# Designing a minibinder against an SRPBCC family protein

The surface covered by this binder consists of an exposed β-strand near the N-terminus of the target, an SRPBCC family protein, and the largely nonpolar face of a neighbouring helix. The binder, 63 residues long, pairs its first strand with the target's strand and lays its first helix against the target's helix.

Target sequence: MPGRLRHFELRLETPLPAPIAWARILDLRAHDRLIPFTHIIEGLASADELRPGHRFVACTLLTRVGFRGRLLGFNDVMTFEEIEPPEEAHAGHARIVKSGKLVRGSIEVTVSPGRGDGAGRNENRPTPGSTVRWSQDFGLARFPGIVGLAAFAVAGPAYWVTLKRLLRG

Starting binder: MSLKEFILAAAREVAKNAKPGDEFTAEIEEPDDDDDDDDDATYIVHVSVNEDGKPVLRFRVKR

A model of the two together, with the target as the first chain:
């Protein structure tokens, strides 16, 4: 059964300069610490270690349902297809492709200097901070069970909380 | 708790934490399952903050 597309998009403003926000939101070691029930089991790296072709695997342990026989979880196999960090006046962009057996799709990350759609709305104002856009499409190659479906249904809110934590310190 | 209710509860948590300039959009399709012709629903969530600084949550079900 081909998976159905699930999409979420987050737009977050932060007082952090773009290079700092980028370093925080793409710190895979911090993701390992902050996402509940999810661990990066392969490919841990800081943002500055990431290169095109970097592969990492996140394993989400869904419940204690499989506790007795197996840690029931889903592997999300990801590879950075493109990665270009931001600079002073240059937005950063990354594209991550999901190629696991269950989870397929992609992530687009953009970190732009300035805040708001009107970043630089006031030309006299320094444009302190940055805007993070995190867009994710993913499909499931098979039905993951009711608990798994619930976990994927709230993936967006989980990322929202995680990214806000990463951007606040 | 149904899937719809679960999604809505999670969206309310997003709204609690939203600040001016933040935005969240999600589209969640239920898997097409054999028992589900009437239940092929797509849930659409949008959270933003209005000009008064108040979070606004919009939640729709599309069939």
């Amino acid at each position: 059964m081909p998976g159905r597309l699930r999409h979420f998009e987050l737009r977050l403003e932060t007082p952090l300069p773009a290079p700092i926000a980028w370093a925080r939101i793409l710190d895979l070691r911090a993701h390992d610490r902050l996402i509940p029930f999810t661990h990066i089991i392969e490919g841990l790296a800081s943002a500055d270690e990431l290169r095109p072709g970097h592969r990492f695997v996140a394993c989400t342990l869904l419940t204690r349902v499989g506790f007795r026989g197996r840690l029931l979880g889903f592997n999300d196999v990801m590879t950075f297809e493109e990665i270009e960090p931001p600079e002073e006046a240059h937005a950063g962009h990354a594209r991550i492709v999901k190629s696991g057996k269950l989870v397929r799709g992609s992530i687009e990350v953009t970190v732009s200097p300035g805040r708001g759609d009107g970043a630089g709305r006031n030309e006299n104002r320094p444009t302190p901070g940055s805007t993070v856009r995190w867009s994710q499409d993913f499909g499931l190659a098979r039905f993951p069970g009711i608990v798994g479906l619930a976990a994927f249904a709230v993936a967006g809110p989980a990322y929202w909380v995680t990214l806000k934590r990463l951007l606040r310190g | 708790m149904s899937l719809k209710e679960f999604i809505l509860a999670a969206a309310r948590e997003v709204a609690k934490n939203a600040k001016p300039g933040d935005e969240f959009t999600a589209e969640i399709e239920e898997p097409d399952d054999d028992d589900d012709d009437d239940d092929d629903a797509t849930y659409i969530v949008h959270v933003s903050v209005n000009e008064d600084g108040k979070p606004v949550l919009r939640f729709r079900v599309k069939r």

All structures and outcomes described here are computed predictions, and none has been checked by experiment. Each round mutates the best design so far and is compared with it. Mutations always refer to the binder.

## The paired strand and its flanking loops

Round 1 introduces E27H, and the modelled interaction gets weaker. Both glutamate and histidine at this strand position form a backbone hydrogen bond with target His7. Elsewhere, binder Ile28 shifts from target Arg6 toward Leu149 and Phe152, while target Trp160 loses its contact with binder Ala18 and gains a hydrogen bond to the Val14 backbone. These changes do not clearly explain the decline, and Glu27 stays.

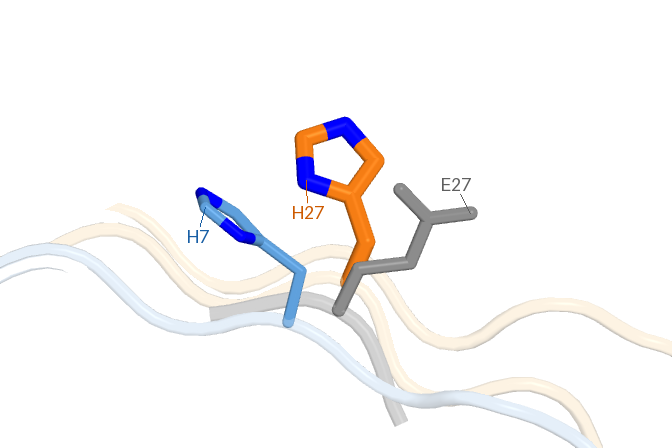
E27H beside target His7, with the old side chain in gray, the new one in orange and target residues in blue. Throughout, dashed lines are the polar contacts of just the one model drawn; the text goes by what most predictions agree on, which may be fewer bonds.

Round 2 combines G21K, E29K and E30Y, which leave the predicted interaction far weaker. All lie in loops flanking the binder's strand. Gly21 makes a backbone hydrogen bond to target Arg11, Glu29 forms a salt bridge with Arg4, and Glu30 only grazes Arg6. The variant has no reliable bound arrangement. Placing lysines near arginines may cause repulsion, but the mutations cannot be judged separately.

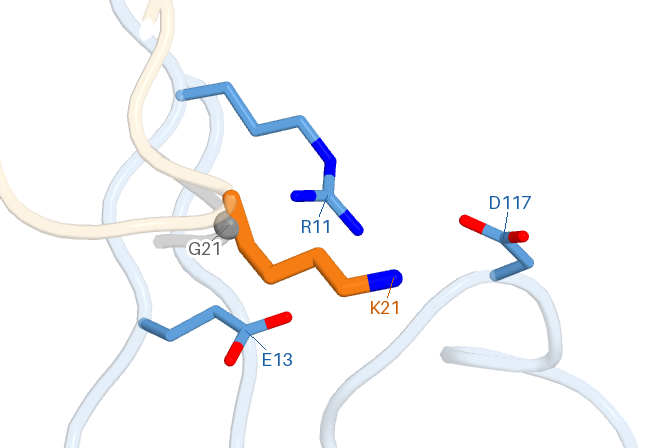
G21K with target Arg11, Glu13 and Asp117.

In round 3, I28R weakens the modelled interaction sharply. Ile28, at the end of the strand, rests against target Arg6 and Ala153, whereas the arginine variant cannot be placed with confidence. A long, positive side chain probably suits neither the nonpolar helix face nor the charge of Arg6.

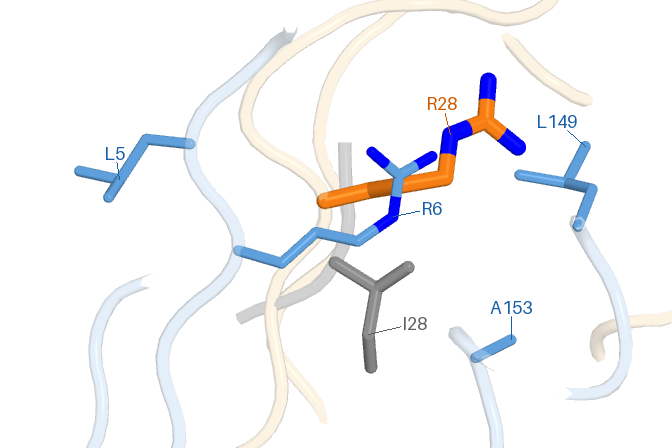
I28R overlaid on the earlier complex, near target Arg6, Leu149 and Ala153.

With N17T, I28M and E29D in round 4, the modelled interaction gets stronger. At the end of the binder's helix, Thr17 keeps asparagine's contacts with target Lys164 and adds a hydrogen bond to Trp160. Met28 still touches target Arg6 but exchanges Ala153 for Leu149 and Phe152. Asp29 forms salt bridges with both Arg4 and Arg6, where glutamate bridged only to Arg4. Any of these could contribute, and all three mutations are carried forward.

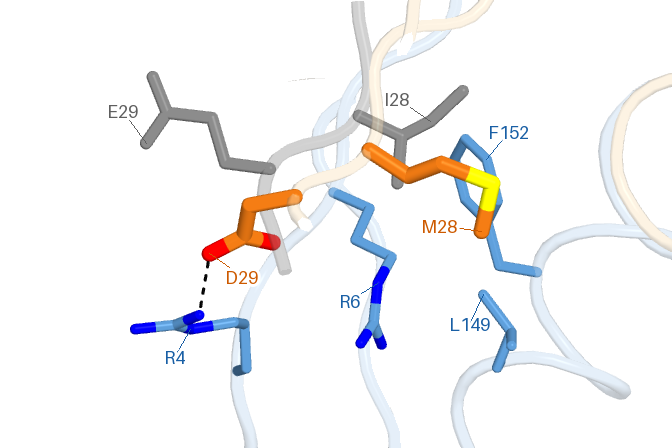
E29D and I28M with target Arg4, Arg6, Leu149 and Phe152, the old binder overlaid on the new complex.

## The nonpolar face between strand and helix

Round 5 tries A18L, E23A and F24N, and the predicted interaction becomes much weaker. Loop residue Ala18 touches target Trp160, and strand residue Glu23 pairs with Arg11. Phe24 spans the target's strand and helix, contacting Phe8, Leu10, Gly156 and Trp160. No dependable complex emerges after mutation. A small polar amide is a plausible misfit for that nonpolar site, though the other mutations may also matter.

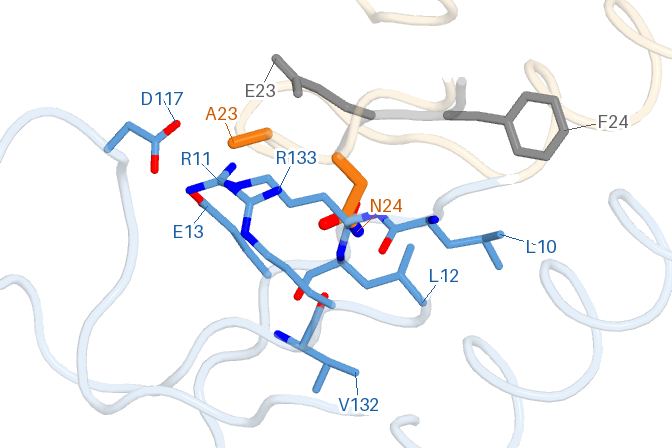
F24N and E23A overlaid on the earlier complex, near target Leu10, Arg11, Leu12 and Arg133.

A large drop in modelled strength follows L3Q, F24R and D40Y in round 6. Leu3, early in the binder's helix, lies against target Leu149, while loop residue Asp40 has no lasting target contact. The variant's position on the target is uncertain. Glutamine and arginine both bring polar groups to nonpolar contacts, so either could be responsible, and an effect of Tyr40 cannot be excluded.

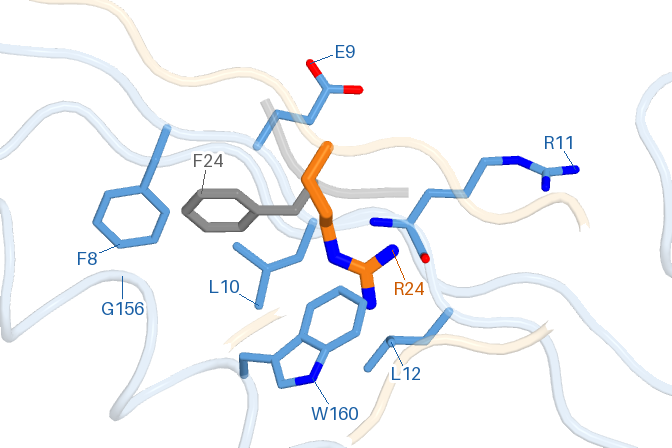
F24R overlaid on the earlier complex, among target Phe8, Leu10, Gly156 and Trp160.

Round 7 brings F6A, V14E and M28A, and the computed interaction is far weaker. In the binder's helix, Phe6 covers target Ile146, Leu149, Ala150 and Ala153, and Val14 meets Pro157 and Trp160. Together with the shortening of Met28, these mutations remove nonpolar surface and add a charge. No convincing complex remains to show which matters most.

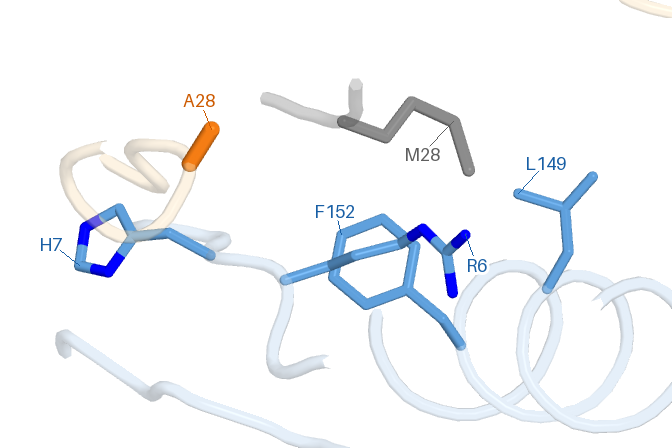
M28A overlaid on the earlier complex, near target Arg6, Leu149 and Phe152.

## The strand's outer face and the acidic loop

Round 8 makes E23W, leaving the modelled interaction essentially unchanged. Tryptophan retains the backbone pairing and contact with target Arg11 and also reaches Glu9, Leu10 and Arg133. Meanwhile, binder Phe6 loses target Leu149 and binder Ala10 loses Ala153. Added contacts need not produce a net gain, and Glu23 is retained.

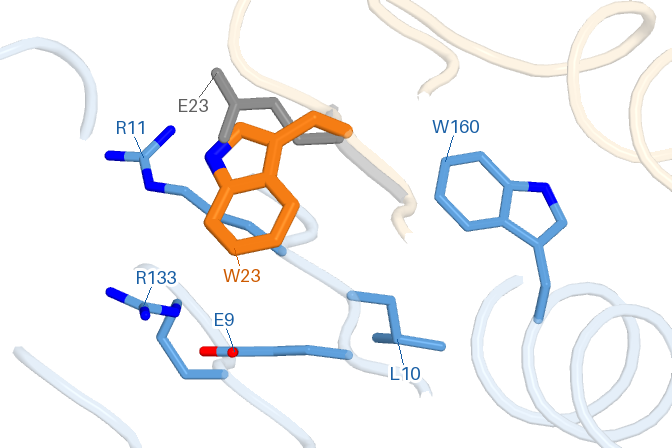
E23W with target Glu9, Leu10, Arg11 and Arg133.

The predicted interaction also holds about level with D40G in round 9. Neither aspartate nor glycine at this loop position engages the target steadily, which probably explains the indifference, although binder Phe6 loses contact with target Leu149. The mutation is not kept.

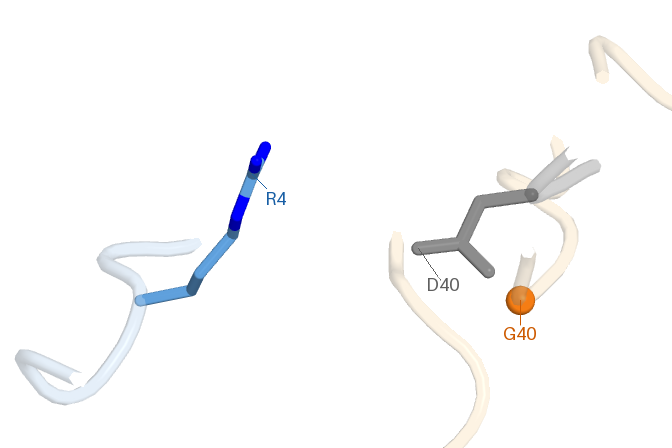
D40G with target Arg4.

## The surfaces around Trp160 and Phe152

In round 10, V14Y makes the modelled interaction much weaker. Valine fits against target Pro157 and Trp160 where the helices meet, but tyrosine yields no trustworthy arrangement. Its large ring may simply need more room than this site offers.

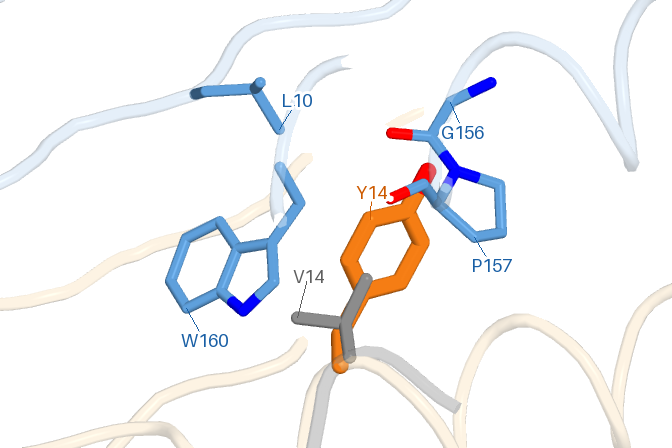
V14Y with target Leu10, Gly156, Pro157 and Trp160.

Round 11 tests F24E, and predicted strength falls steeply. Phenylalanine's fit against target Phe8, Leu10, Gly156 and Trp160 gives way to a complex that cannot be modelled reliably. Glutamate would replace a broad ring with a charge that is costly to bury. This single mutation supports the inference from rounds 5 and 6 that the site rejects strongly polar side chains.

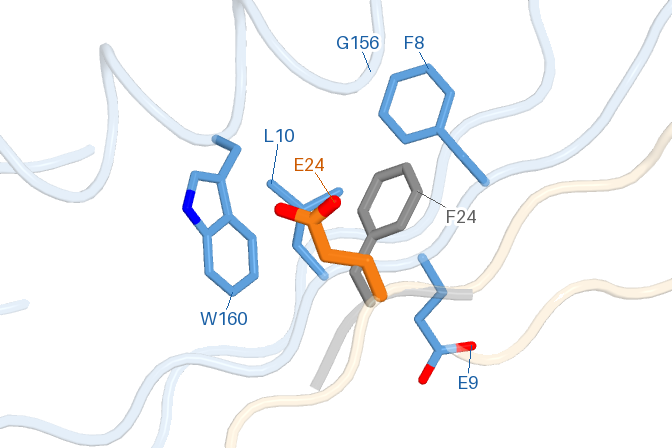
F24E overlaid on the earlier complex, among target Phe8, Leu10, Gly156 and Trp160.

Round 12 joins F6R, D22E and M28V, giving a weaker modelled interaction. Binder Arg6 only brushes target Leu149 and Phe152, in place of phenylalanine's broad contact with the helix. In the loop before the strand, Glu22 keeps aspartate's salt bridge to target Lys164 and contact with Leu12, but loses Trp160 and the hydrogen bond to the Glu13 backbone. Val28 retains only Phe152. Each position gives something up, so no single cause can be assigned.

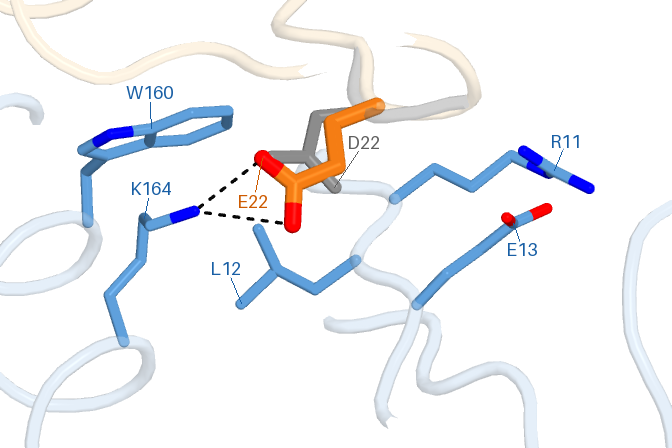
D22E with target Leu12, Glu13, Trp160 and Lys164.

The combination of V14E, E27P and M28A in round 13 greatly weakens the predicted interaction. Besides the changes facing target Trp160 and Phe152, proline removes the backbone NH at position 27, which could disrupt pairing with target His7. With no credible bound structure, that remains a conjecture.

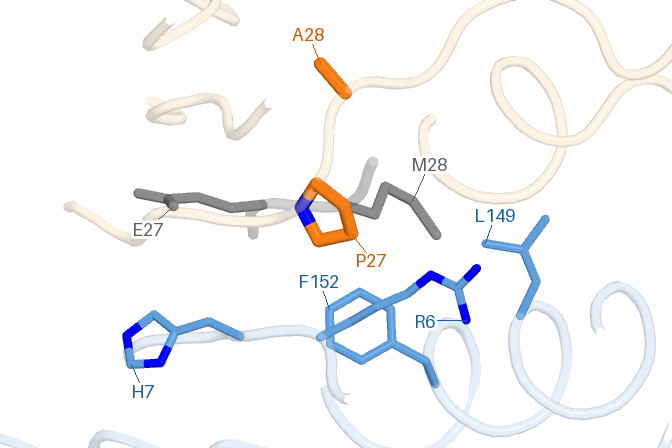
E27P and M28A overlaid on the earlier complex, near target Arg6, His7, Leu149 and Phe152.

Round 14 uses V14E, M28A and D29A, and the modelled interaction is again far weaker. Alanine cannot make Asp29's salt bridges to target Arg4 and Arg6, and the variant finds no well-defined placement. Rounds 7, 13 and 14 all share V14E and M28A, so they cannot distinguish between those two mutations.

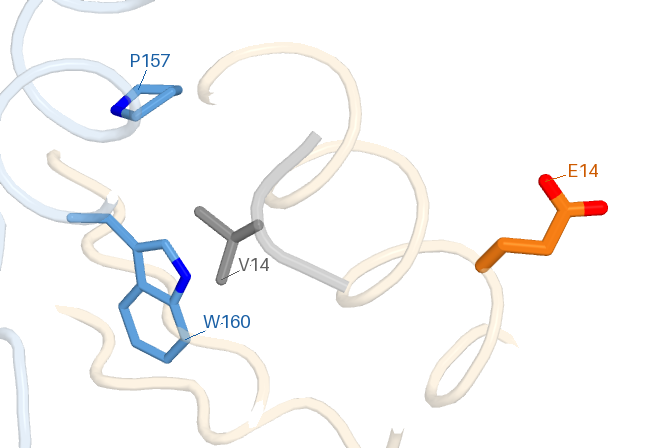
V14E overlaid on the earlier complex, beside target Pro157 and Trp160.

Round 15 takes M28A alone, and the modelled interaction gets stronger. Alanine keeps methionine's contacts with target Arg6 and Phe152 while giving up Leu149. The contacts do not explain the gain, though a small side chain may let the strand settle more comfortably. Ala28 becomes part of the best design so far.

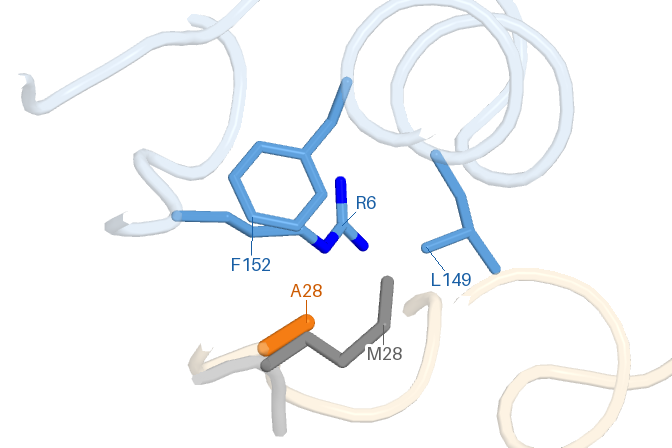
M28A with target Arg6, Leu149 and Phe152.

When round 16 adds V14E, the computed interaction becomes far weaker. Valine's contacts with target Pro157 and Trp160 are replaced by no dependable arrangement, probably because a carboxylate is poorly accommodated between nonpolar surfaces. This mutation could therefore account for the losses in rounds 7, 13 and 14, leaving the effects of F6A, E27P and D29A unresolved. Val14 stays.

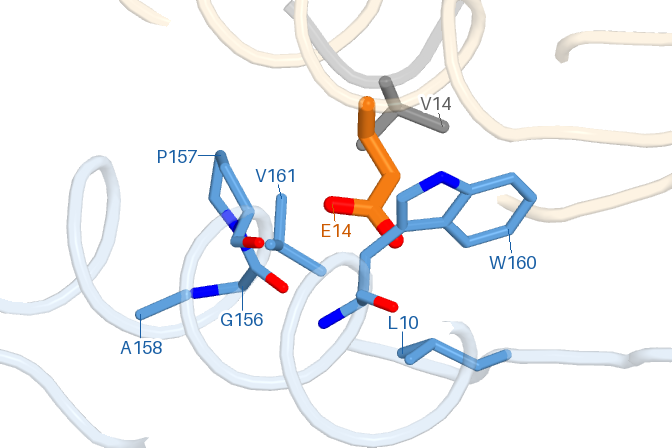
V14E overlaid on the earlier complex, near target Leu10, Pro157, Trp160 and Val161.

## Along the binder's strand and at its ends

Round 17 introduces L3V, F24Y and E30K, and the predicted interaction strengthens. Val3 touches target Leu149 as leucine did. Tyr24 preserves the ring contacts with Phe8, Leu10, Gly156 and Trp160, and Lys30, like glutamate, only skims Arg4 and Arg6. These similar contacts do not reveal the source of the gain, but they show that the site at position 24 can accommodate tyrosine. All three mutations are kept.

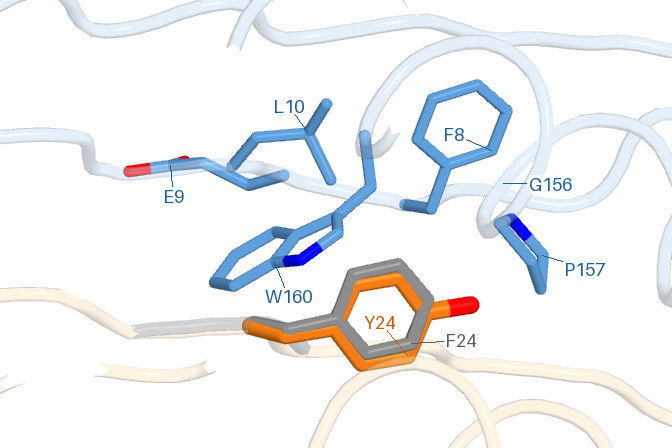
F24Y with target Phe8, Leu10, Gly156 and Trp160.

Round 18 applies D22N, E23K and A28V, making the modelled interaction much weaker. Asparagine lacks the charge for Asp22's salt bridge to target Lys164, Lys23 puts a positive charge beside Arg11, and valine adds bulk next to Arg6 and Phe152. The variant cannot be positioned reliably and the causes cannot be separated, so none of the mutations is retained.

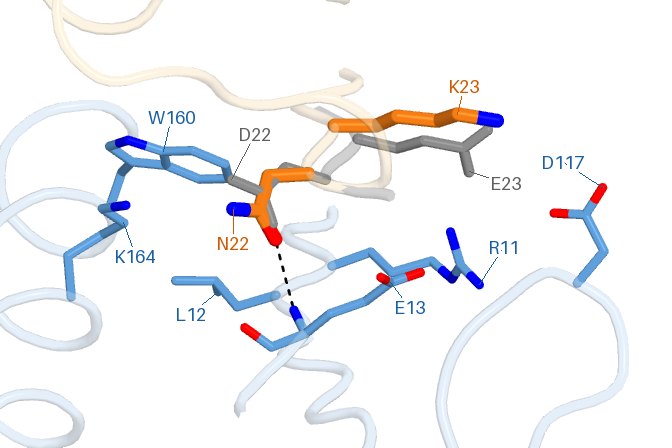
D22N and E23K with target Arg11, Glu13, Trp160 and Lys164.

## What this surface asks of a binder

The best design overall comes from round 17. It differs from the start by L3V, N17T, F24Y, I28A, E29D and E30K. Its predicted interaction is far stronger than that of the starting binder, and its interface is modelled with confidence.

Final binder: MSVKEFILAAAREVAKTAKPGDEYTAEADKPDDDDDDDDDATYIVHVSVNEDGKPVLRFRVKR

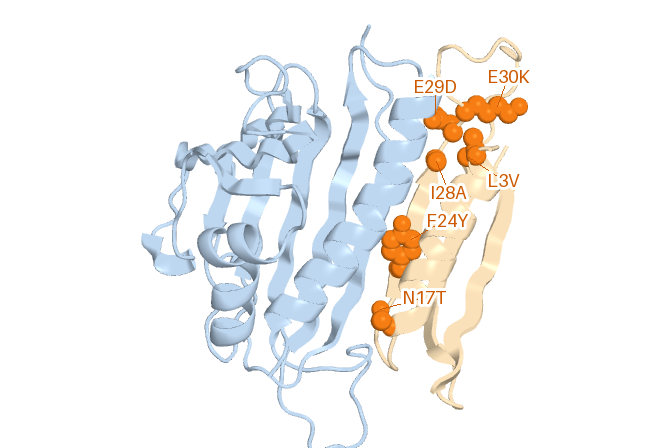
The final complex, with the target in pale blue, the binder in pale orange and side chains that differ from the start as orange spheres.

The predictions favor a binder strand that pairs through positions 23, 25 and 27 with target Arg11, Glu9 and His7. Side chains can still matter there: tryptophan is tolerated at 23, but histidine fares worse than glutamate at 27.

On the nonpolar face, they favor an aromatic ring, phenylalanine or tyrosine, at binder position 24 and a compact nonpolar residue such as valine at 14, both against target Trp160. Position 28, beside target Arg6 and Phe152, does better with alanine than with methionine. Phe6 and a nonpolar residue at 3 cover the target helix around Leu149, although neither position is tested alone.

At the edges, the favored design places binder Asp22 against target Lys164, binder Asp29 against target Arg4 and Arg6, and binder Thr17 within hydrogen-bonding reach of target Trp160. Support for these comes only from combined mutations and modelled contacts. The clearest things to avoid, according to the predictions, are a negative charge at 14 or 24, a bulky ring at 14, and arginine at 28.